# Tuning a nanobody against a cupin protein

The target is a cupin domain-containing protein from Pseudomonadota.

Target sequence: MPGDQELMVVEVTYPPGGVAPLHRHPVAGAIYIVEGVAESAYGTDEPKQYRAGETLQDRSDLPHTHFRNCDPDRPLRFLTIYVLEAGGSYTLEP

Starting nanobody, numbered sequentially rather than by an antibody scheme: QVQLVESGGGLVQAGGSLRLSCAASGYISSIIIVGWFRQAPGKEREGVAAMFSSDGLTLYADSVKGRFTISRDKGKNTVYLQMDSLKPEDTATYYCAALTRDSPGFTFSHWGQGTQVTVSS

Structure prediction before any mutation:
């Protein structure tokens, strides 16, 4: 039903050197780094690194142009957190 | 071993305000996220707002943006939900919940017992 909102949390794991394709998010959310080092950028911004215990705003107003696991030896584990309609997707094609 | 206790609910006229409190105790250093949820009779529980313990980053459901504000005290053991411009459709039992470093599958595994908010027209 339109109007039902869920606080959705998904744990994601990338292998060493893993890279996300270009994508967008339909709603703003957050990423919390559980383990490892992520590198992230939106639009034309310069990439920034984020380590375990750090958070970043997962923006819906710009494409997620850069997201990867910077660690050559360890996995990247992170949580993605959104408030969105039940059954909705937190990622879209560019 | 995290305990959460909500307070601050009540009866209020439309357009009014309430502030809910969520007092956390126990192993509170394990908390990653505190969230506020609500459930009206006959409806599914829905997420309302969340705050990260590490840096205070906040998220809100679209239905409450601009009206509700999540905040915390300096000790970070009490999280608040300031609810302004209340509408009858905000009537629900409100729960705070925590997602901790030890929560199975990184789910909200610690819940308060809820506090009732009733908004009359």
């Amino acid at each position: 039903m339109p109007g039902d909102q869920e606080l959705m949390v998904v744990e994601v794991t990338y292998p060493p050197g893993g890279v996300a394709p270009l994508h967008r998010h339909p709603v703003a959310g957050a990423i919390y780094i559980v383990e490892g080092v992520a590198e992230s950028a939106y639009g034309t911004d310069e990439p920034k690194q984020y380590r375990a215990g750090e958070t970043l705003q997962d923006r819906s107003d710009l494409p997620h142009t850069h997201f990867r696991n910077c660690d050559p030896d360890r996995p990247l584990r992170f949580l993605t957190i959104y408030v969105l309609e039940a059954g909705g997707s937190y990622t879209l094609e560019p | 071993q995290v305990q959460l206790v909500e307070s601050g609910g009540g009866l209020v006229q439309a357009g009014g305000s309430l502030r809910l409190s969520c007092a956390a105790s126990g192993y509170i250093s394990s908390i990653i996220i505190v969230g506020w949820f609500r459930q009206a009779p006959g409806k599914e529980r829905e997420g309302v707002a969340a705050m990260f313990s590490s840096d205070g980053l906040t998220l809100y459901a679209d239905s409450v943006k601009g009206r509700f504000t999540i905040s915390r005290d300096k000790g970070k053991n009490t999280v608040y939900l300031q609810m302004d411009s209340l509408k009858p459709e905000d009537t629900a039992t409100y729960y705070c919940a925590a997602l901790t470093r030890d929560s199975p599958g990184f789910t909200f595994s610690h819940w308060g017992q809820g506090t009732q908010v009733t908004v009359s027209s």

All structures and binding outcomes here are computer predictions, not measurements.

## The nonpolar face of the target's strands

Problem 1. What does I32→Y/F106→K do to the starting binder?

Solution. It is expected to reduce affinity greatly. Binder I32 originally rests on target Y32, and binder F106 on target E11, V34 and L79. The variant cannot be placed reliably, so its contacts are unknown, but lysine may cover the nonpolar part of that patch poorly.

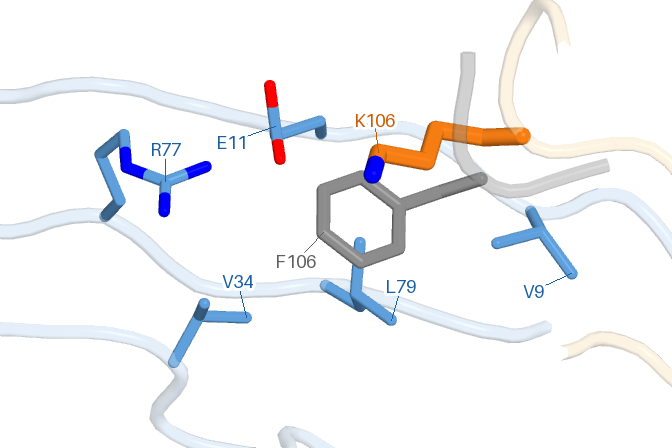
F106→K near target E11, V34 and L79, with the old side chain gray, the new one orange and target residues blue. In every panel, a dashed line is a polar contact in that particular model; the discussion ignores those that don't recur across predictions.

Problem 2. How does the starting binder fare with I33→L/G35→D/L99→I/F108→Y?

Solution. The predicted effect is negative. The original residues meet a nonpolar surface formed by target L7, V9 and I81. No dependable binding geometry emerges, though burying an aspartate near target L7 is one plausible cost.

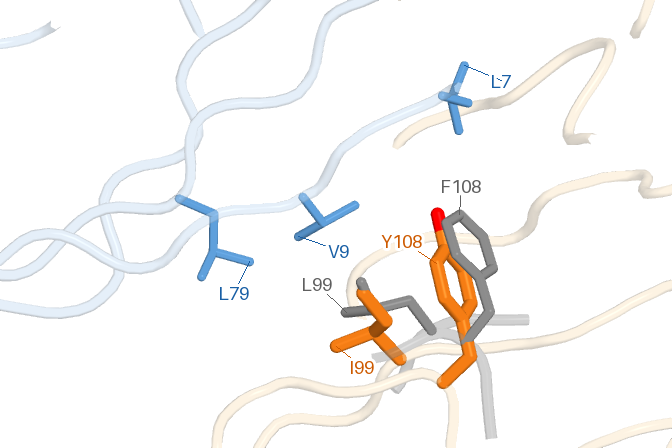
F108→Y and L99→I beside target L7, V9 and L79.

Problem 3. What follows from I33→V/D55→E/L57→F/L99→F?

Solution. These edits are predicted to impair binding severely. Beforehand, binder D55 hydrogen-bonds to target T55, while the two leucines lie against target L56, Q57 and V9. The new arrangement is uncertain, but the larger rings could crowd these sites.

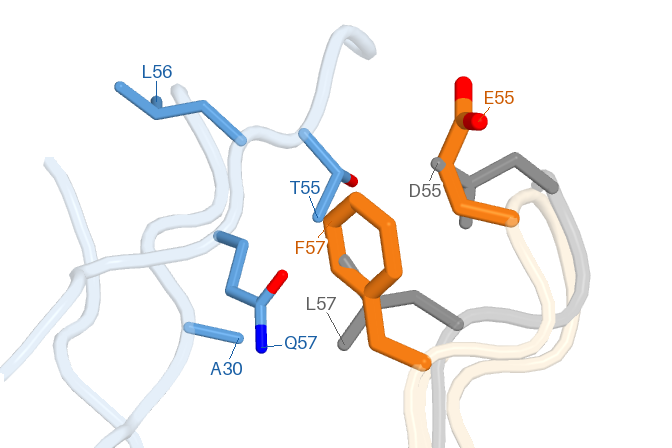
L57→F and D55→E beside target T55, L56 and Q57.

Problem 4. How does L59→F/F106→L compare with the start?

Solution. Expected affinity falls sharply, and the variant has no trustworthy placement. Binder L59 normally sits against target G29, A30 and I81, close to the backbone, where a ring may not fit. Leucine at binder position 106 may also cover less surface than phenylalanine.

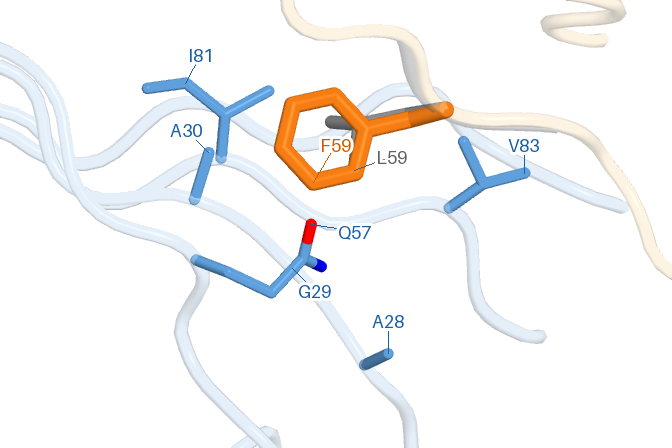
L59→F overlaid on the earlier pose, near target G29, A30 and I81.

Problem 5. What is the effect of I33→P/G35→P/S54→G/L57→F?

Solution. The predicted effect is strongly negative, so the starting binder remains the current lead. There, binder I33 touches target I81, and binder L57 touches target L56 and Q57. The new contacts are unresolved. Proline cannot donate a backbone hydrogen bond, so these edits might distort the nanobody itself.

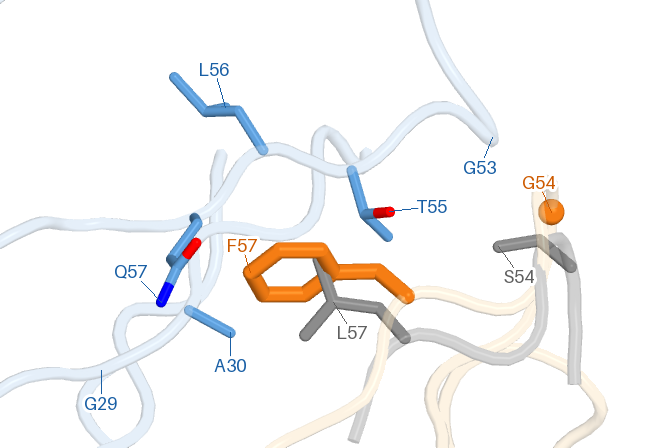
L57→F and S54→G near target G53, T55, L56 and Q57.

## The patch around target E11, V34 and L79

Problem 6. What happens with F52→L/F106→Y?

Solution. The pair is predicted to improve binding and is carried forward in the current lead. Binder Y106 keeps the ring's contacts with target E11, V34 and L79, and its hydroxyl may suit this partly polar patch. Binder L52 retains target A30 and T55 but gives up Y32 and I81. Elsewhere, binder L59 loses target A30, and binder E46 approaches the similarly charged target D4. The contacts alone do not explain the gain, and neither edit can claim it separately.

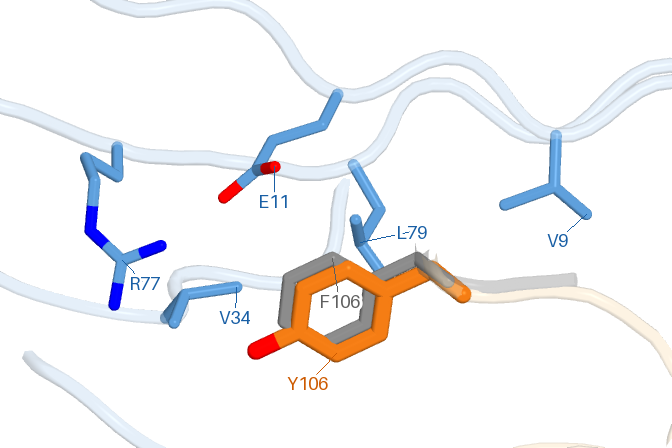
F106→Y among target E11, V34, R77 and L79.

Problem 7. How does the current lead respond to L99→S/Y106→M?

Solution. A large loss of affinity is expected, with no reliable picture of the complex. Serine is probably too small and polar to replace binder L99 against target V9, and methionine lacks the flat ring that covers target V34 and L79.

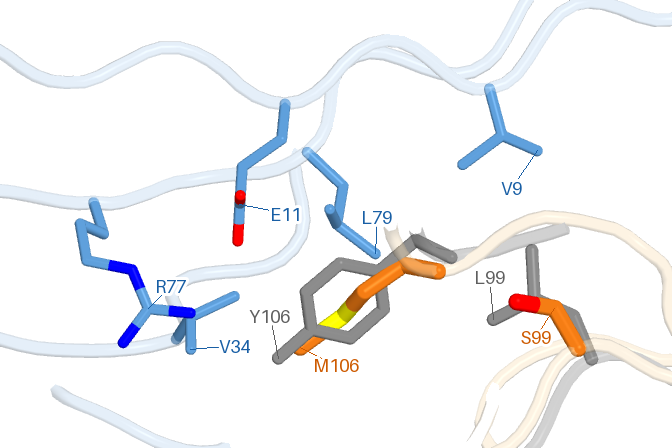
Y106→M and L99→S near target V9, E11, V34 and L79.

Problem 8. What does I32→L/Y106→R do?

Solution. It is predicted to impair binding. Binder L32 still meets target Y32. Binder R106 forms a salt bridge with target E11 and keeps L79, but loses V34 and comes near the positive target R77. Binder E46, G47 and A61 also lose contacts with target Q5. Repulsion and lost contacts may together outweigh the salt bridge.

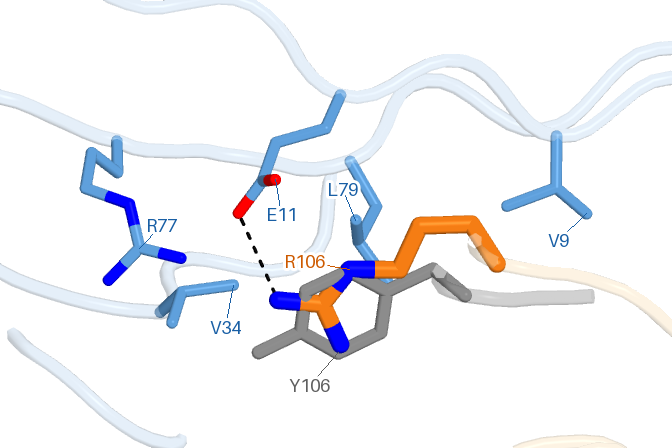
Y106→R among target E11, V34, R77 and L79.

## CDR2 and the neighboring loops

Problem 9. What comes of I33→A/S54→A/D55→N/L57→I?

Solution. This set is expected to enhance affinity, and all its edits join the current lead. Binder N55 keeps the hydrogen bond to target T55, adds one to its backbone and nestles against it. Unlike aspartate, asparagine can donate hydrogen bonds as well as accept them, which may suit this strand. Binder I57 spans target A30, T55, L56 and Q57, where leucine in the previous lead reaches only A30 and Q57.

Binder A33 lets go of target I81, and binder A54 remains peripheral. Contact with target Q5 passes from binder E46, G47 and A61 to D62. A closer CDR2 fit is a plausible explanation, although no edit is isolated.

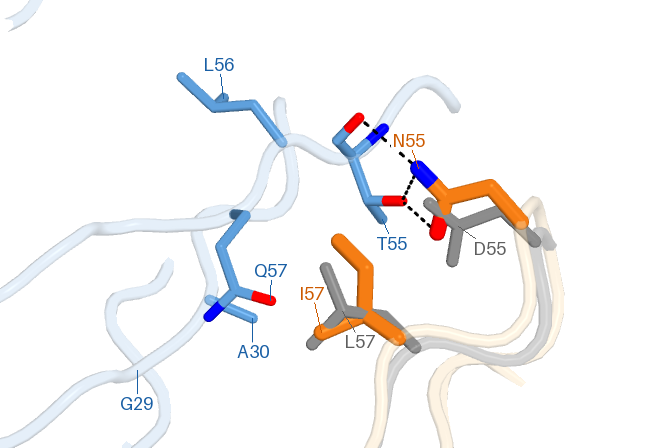
L57→I and D55→N against target A30, T55, L56 and Q57.

Problem 10. How does I32→K/L52→Y/L59→Y/Y106→G fare?

Solution. Its predicted effect is very negative, and its placement is uncertain. Glycine removes the side chain covering target E11, V34 and L79. The tyrosines may also be too bulky where the current lead's leucines meet target G29, A30, T55 and I81.

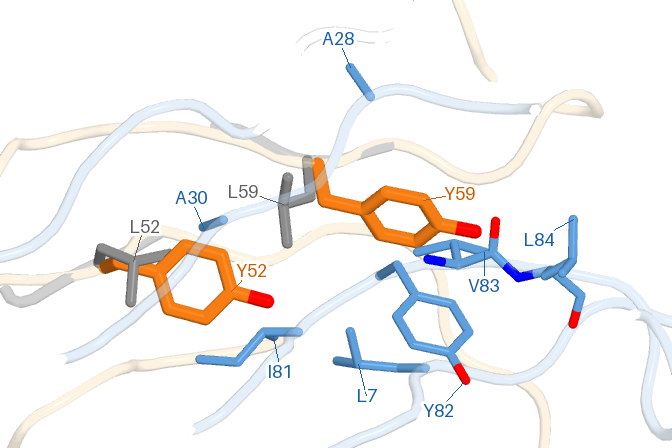
L59→Y and L52→Y overlaid on the earlier pose, near target A28, A30 and I81.

Problem 11. What is the result of I32→V/N55→I/L99→M/F108→S?

Solution. The edits are expected to reduce affinity substantially. The binder shifts: its residue 32 moves from target Y32 to V9, and its residue 55 trades hydrogen bonds with target T55 for contact with Y32. Binder M99 stays on target V9. Binder S108 hydrogen-bonds to the backbone of target L7 but loses the ring's contact with V9. These new bonds apparently cannot compensate for a displaced CDR2.

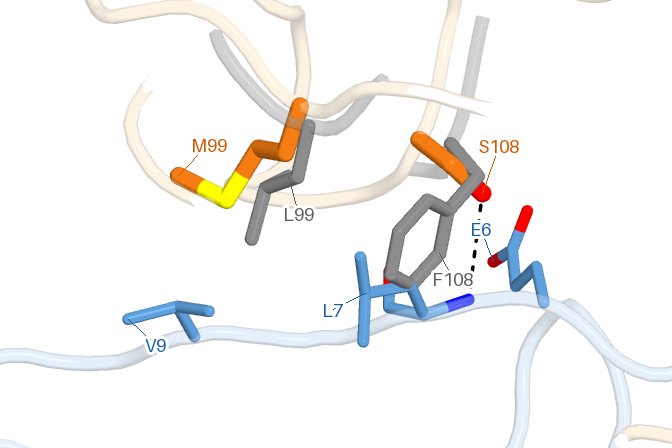
F108→S and L99→M near target E6, L7 and V9, with the old binder overlaid on the new pose.

Problem 12. What does A50→P/L52→I/A54→S/L59→A change?

Solution. Predicted binding is heavily impaired. Binder P50 keeps target L7 and adds I81, while binder I52 and S54 alter few contacts. Binder A59, however, loses target G29 and I81 and only grazes A28. The resulting gap, or backbone strain from proline, could be responsible.

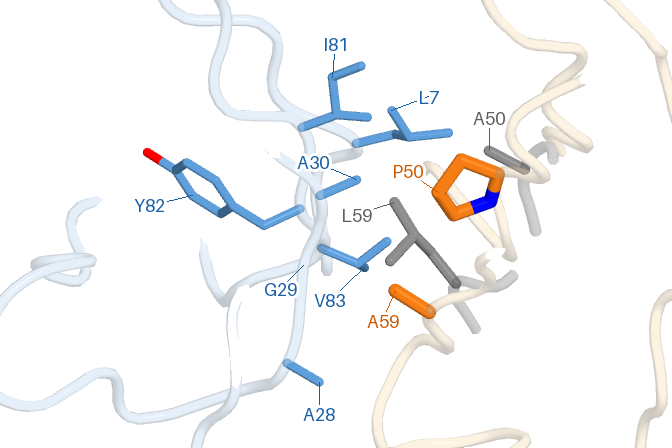
L59→A and A50→P near target L7, A28, G29 and I81.

Problem 13. How does I57→Y/Y106→M compare with the current lead?

Solution. The predicted effect is strongly negative. Binder Y57 keeps target L56 and Q57 but loses A30 and T55, so the bigger side chain reaches less of the site. Binder M106 holds target L79 but loses E11 and V34. Either loss could matter.

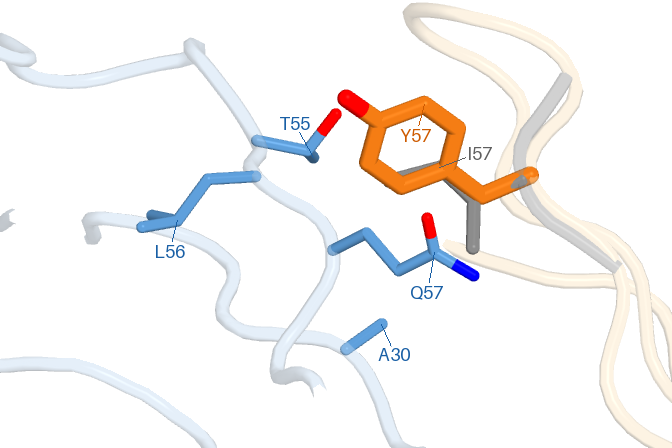
I57→Y beside target A30, T55, L56 and Q57.

Problem 14. What happens with A50→E/A54→Y/I57→K/R101→S?

Solution. Affinity is expected to drop steeply, and the new contacts cannot be assigned. Binder A54 and R101 only skim the target in the current lead. The likelier cost is putting charges where binder A50 meets target L7 and binder I57 meets target A30 and L56.

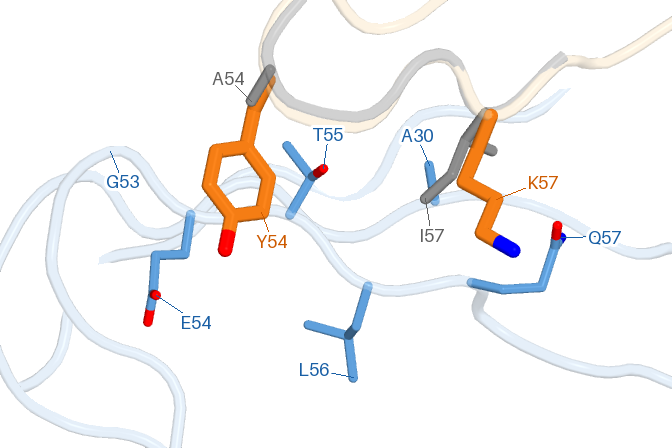
I57→K and A54→Y overlaid on the earlier pose, near target A30, G53, T55 and Q57.

Problem 15. What follows from L52→F/A54→S/N55→D/I57→L, which restores the starting CDR2?

Solution. This round is predicted to impair binding greatly. Binder D55 keeps a hydrogen bond to target T55 but loses the backbone bond and close packing, and binder L57 reaches only target Q57. Binder F52 exchanges target T55 for I81, binder S54 gains a hydrogen bond to target T55, and contacts around target Q5 rearrange. Since binder A33 and Y106 are still present, the CDR2 edits appear to matter as a group.

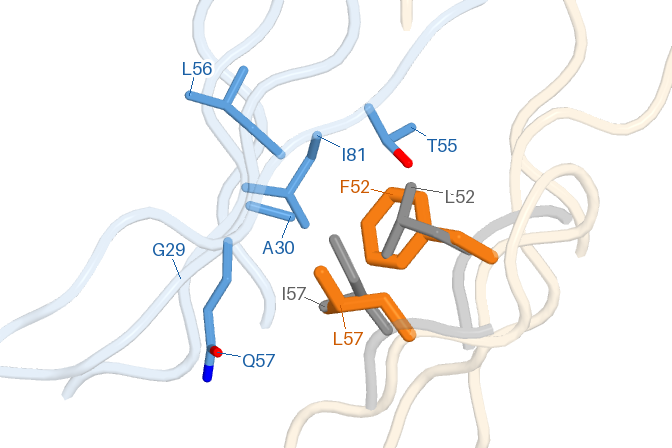
I57→L and L52→F near target A30, T55, Q57 and I81.

## Binder position 57 and the CDR3 contacts

Problem 16. What does I32→V/L52→A/I57→N/Y106→R do?

Solution. It is expected to reduce affinity sharply, and no convincing complex emerges. Small alanine and polar asparagine probably weaken the nonpolar cover that binder L52 and I57 give target A30, while arginine again replaces the ring over target V34.

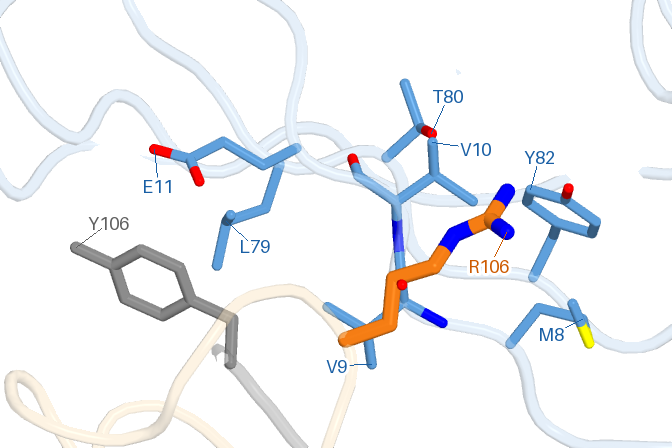
Y106→R overlaid on the earlier pose, near target V9, E11 and L79.

Problem 17. How does L52→N/I57→V/L99→F/Y106→M fare?

Solution. The predicted effect is very negative, with the geometry left in doubt. The edits alter residues that lie on target A30, T55, V9 and L79 all at once. Valine shares isoleucine's branching but may lack its reach, although this round cannot separate the causes.

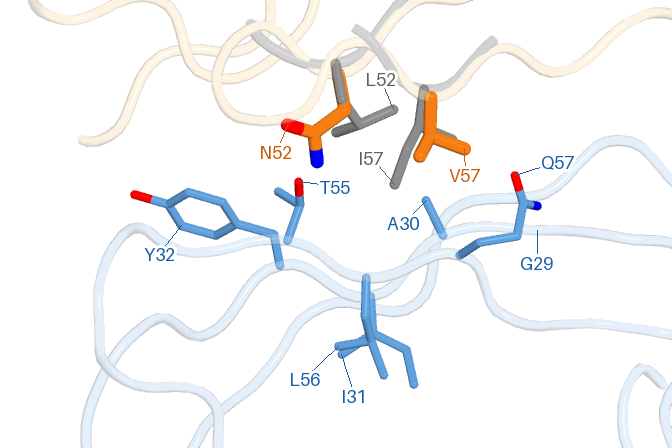
I57→V and L52→N overlaid on the earlier pose, near target A30, T55 and Q57.

Problem 18. What is the effect of I32→Y/G35→F/I57→G/Y106→E?

Solution. Binding is predicted to be severely impaired, and the variant's position is unclear. Glycine removes the side chain spanning target A30 and T55 to Q57. Glutamate at binder position 106 could be repelled by target E11, despite the nearby R77.

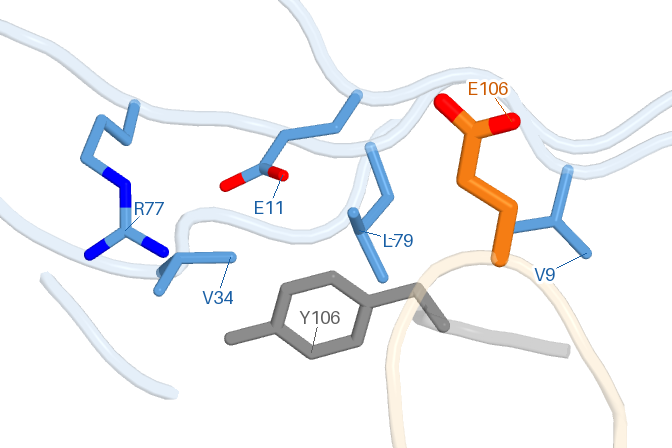
Y106→E overlaid on the earlier pose, near target E11, V34, R77 and L79.

Problem 19. What comes of G35→T/I57→L/L59→F/L99→W?

Solution. Expected affinity is much reduced, and the new contacts are unknown. Larger side chains may crowd target L7, V9 and the G29 and I81 site, which binder G35, L99 and L59 respectively face in the current lead.

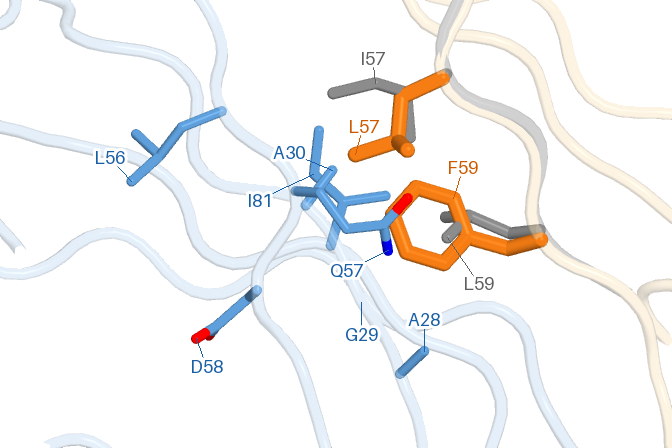
L59→F and I57→L overlaid on the earlier pose, near target G29, A30, Q57 and I81.

## The whole interface

The best design is the one from round 9, carrying I33→A/F52→L/S54→A/D55→N/L57→I/F106→Y. It is predicted to bind far better than the start, and its interface is modelled with moderate confidence.

Final sequence: QVQLVESGGGLVQAGGSLRLSCAASGYISSIIAVGWFRQAPGKEREGVAAMLSANGITLYADSVKGRFTISRDKGKNTVYLQMDSLKPEDTATYYCAALTRDSPGYTFSHWGQGTQVTVSS

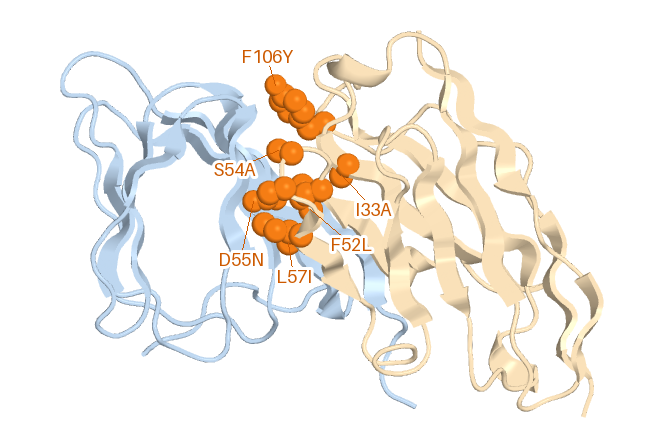
The final complex, with the target pale blue, the binder pale orange and side chains that differ from the start as orange spheres.

The predictions favor a mostly nonpolar, closely fitted surface with hydrogen bonds at its edge. Because every round combines edits, the preferences at single positions are inferences.

In CDR2, they favor medium-sized aliphatic side chains: binder L52, I57 and L59 together cover target G29, A30, T55 to Q57 and I81. Beside them, the neutral amide of binder N55 bonds to target T55 and its backbone. In CDR3, they favor an aromatic ring at binder position 106 over target E11, V34 and L79, with binder L99 and F108 covering target V9 and L7. Binder I32 on target Y32, binder F37 and A50 on target L7, and binder D62 bonded to target Q5 complete the interface. Alanine appears sufficient at binder positions 33 and 54.

The predictions disfavor designs that remove the ring at binder position 106 or 108, put rings at 57, 59 or 99, or introduce prolines at the interface. They also disfavor charges on the nonpolar patches and very small side chains in place of the central aliphatic ones.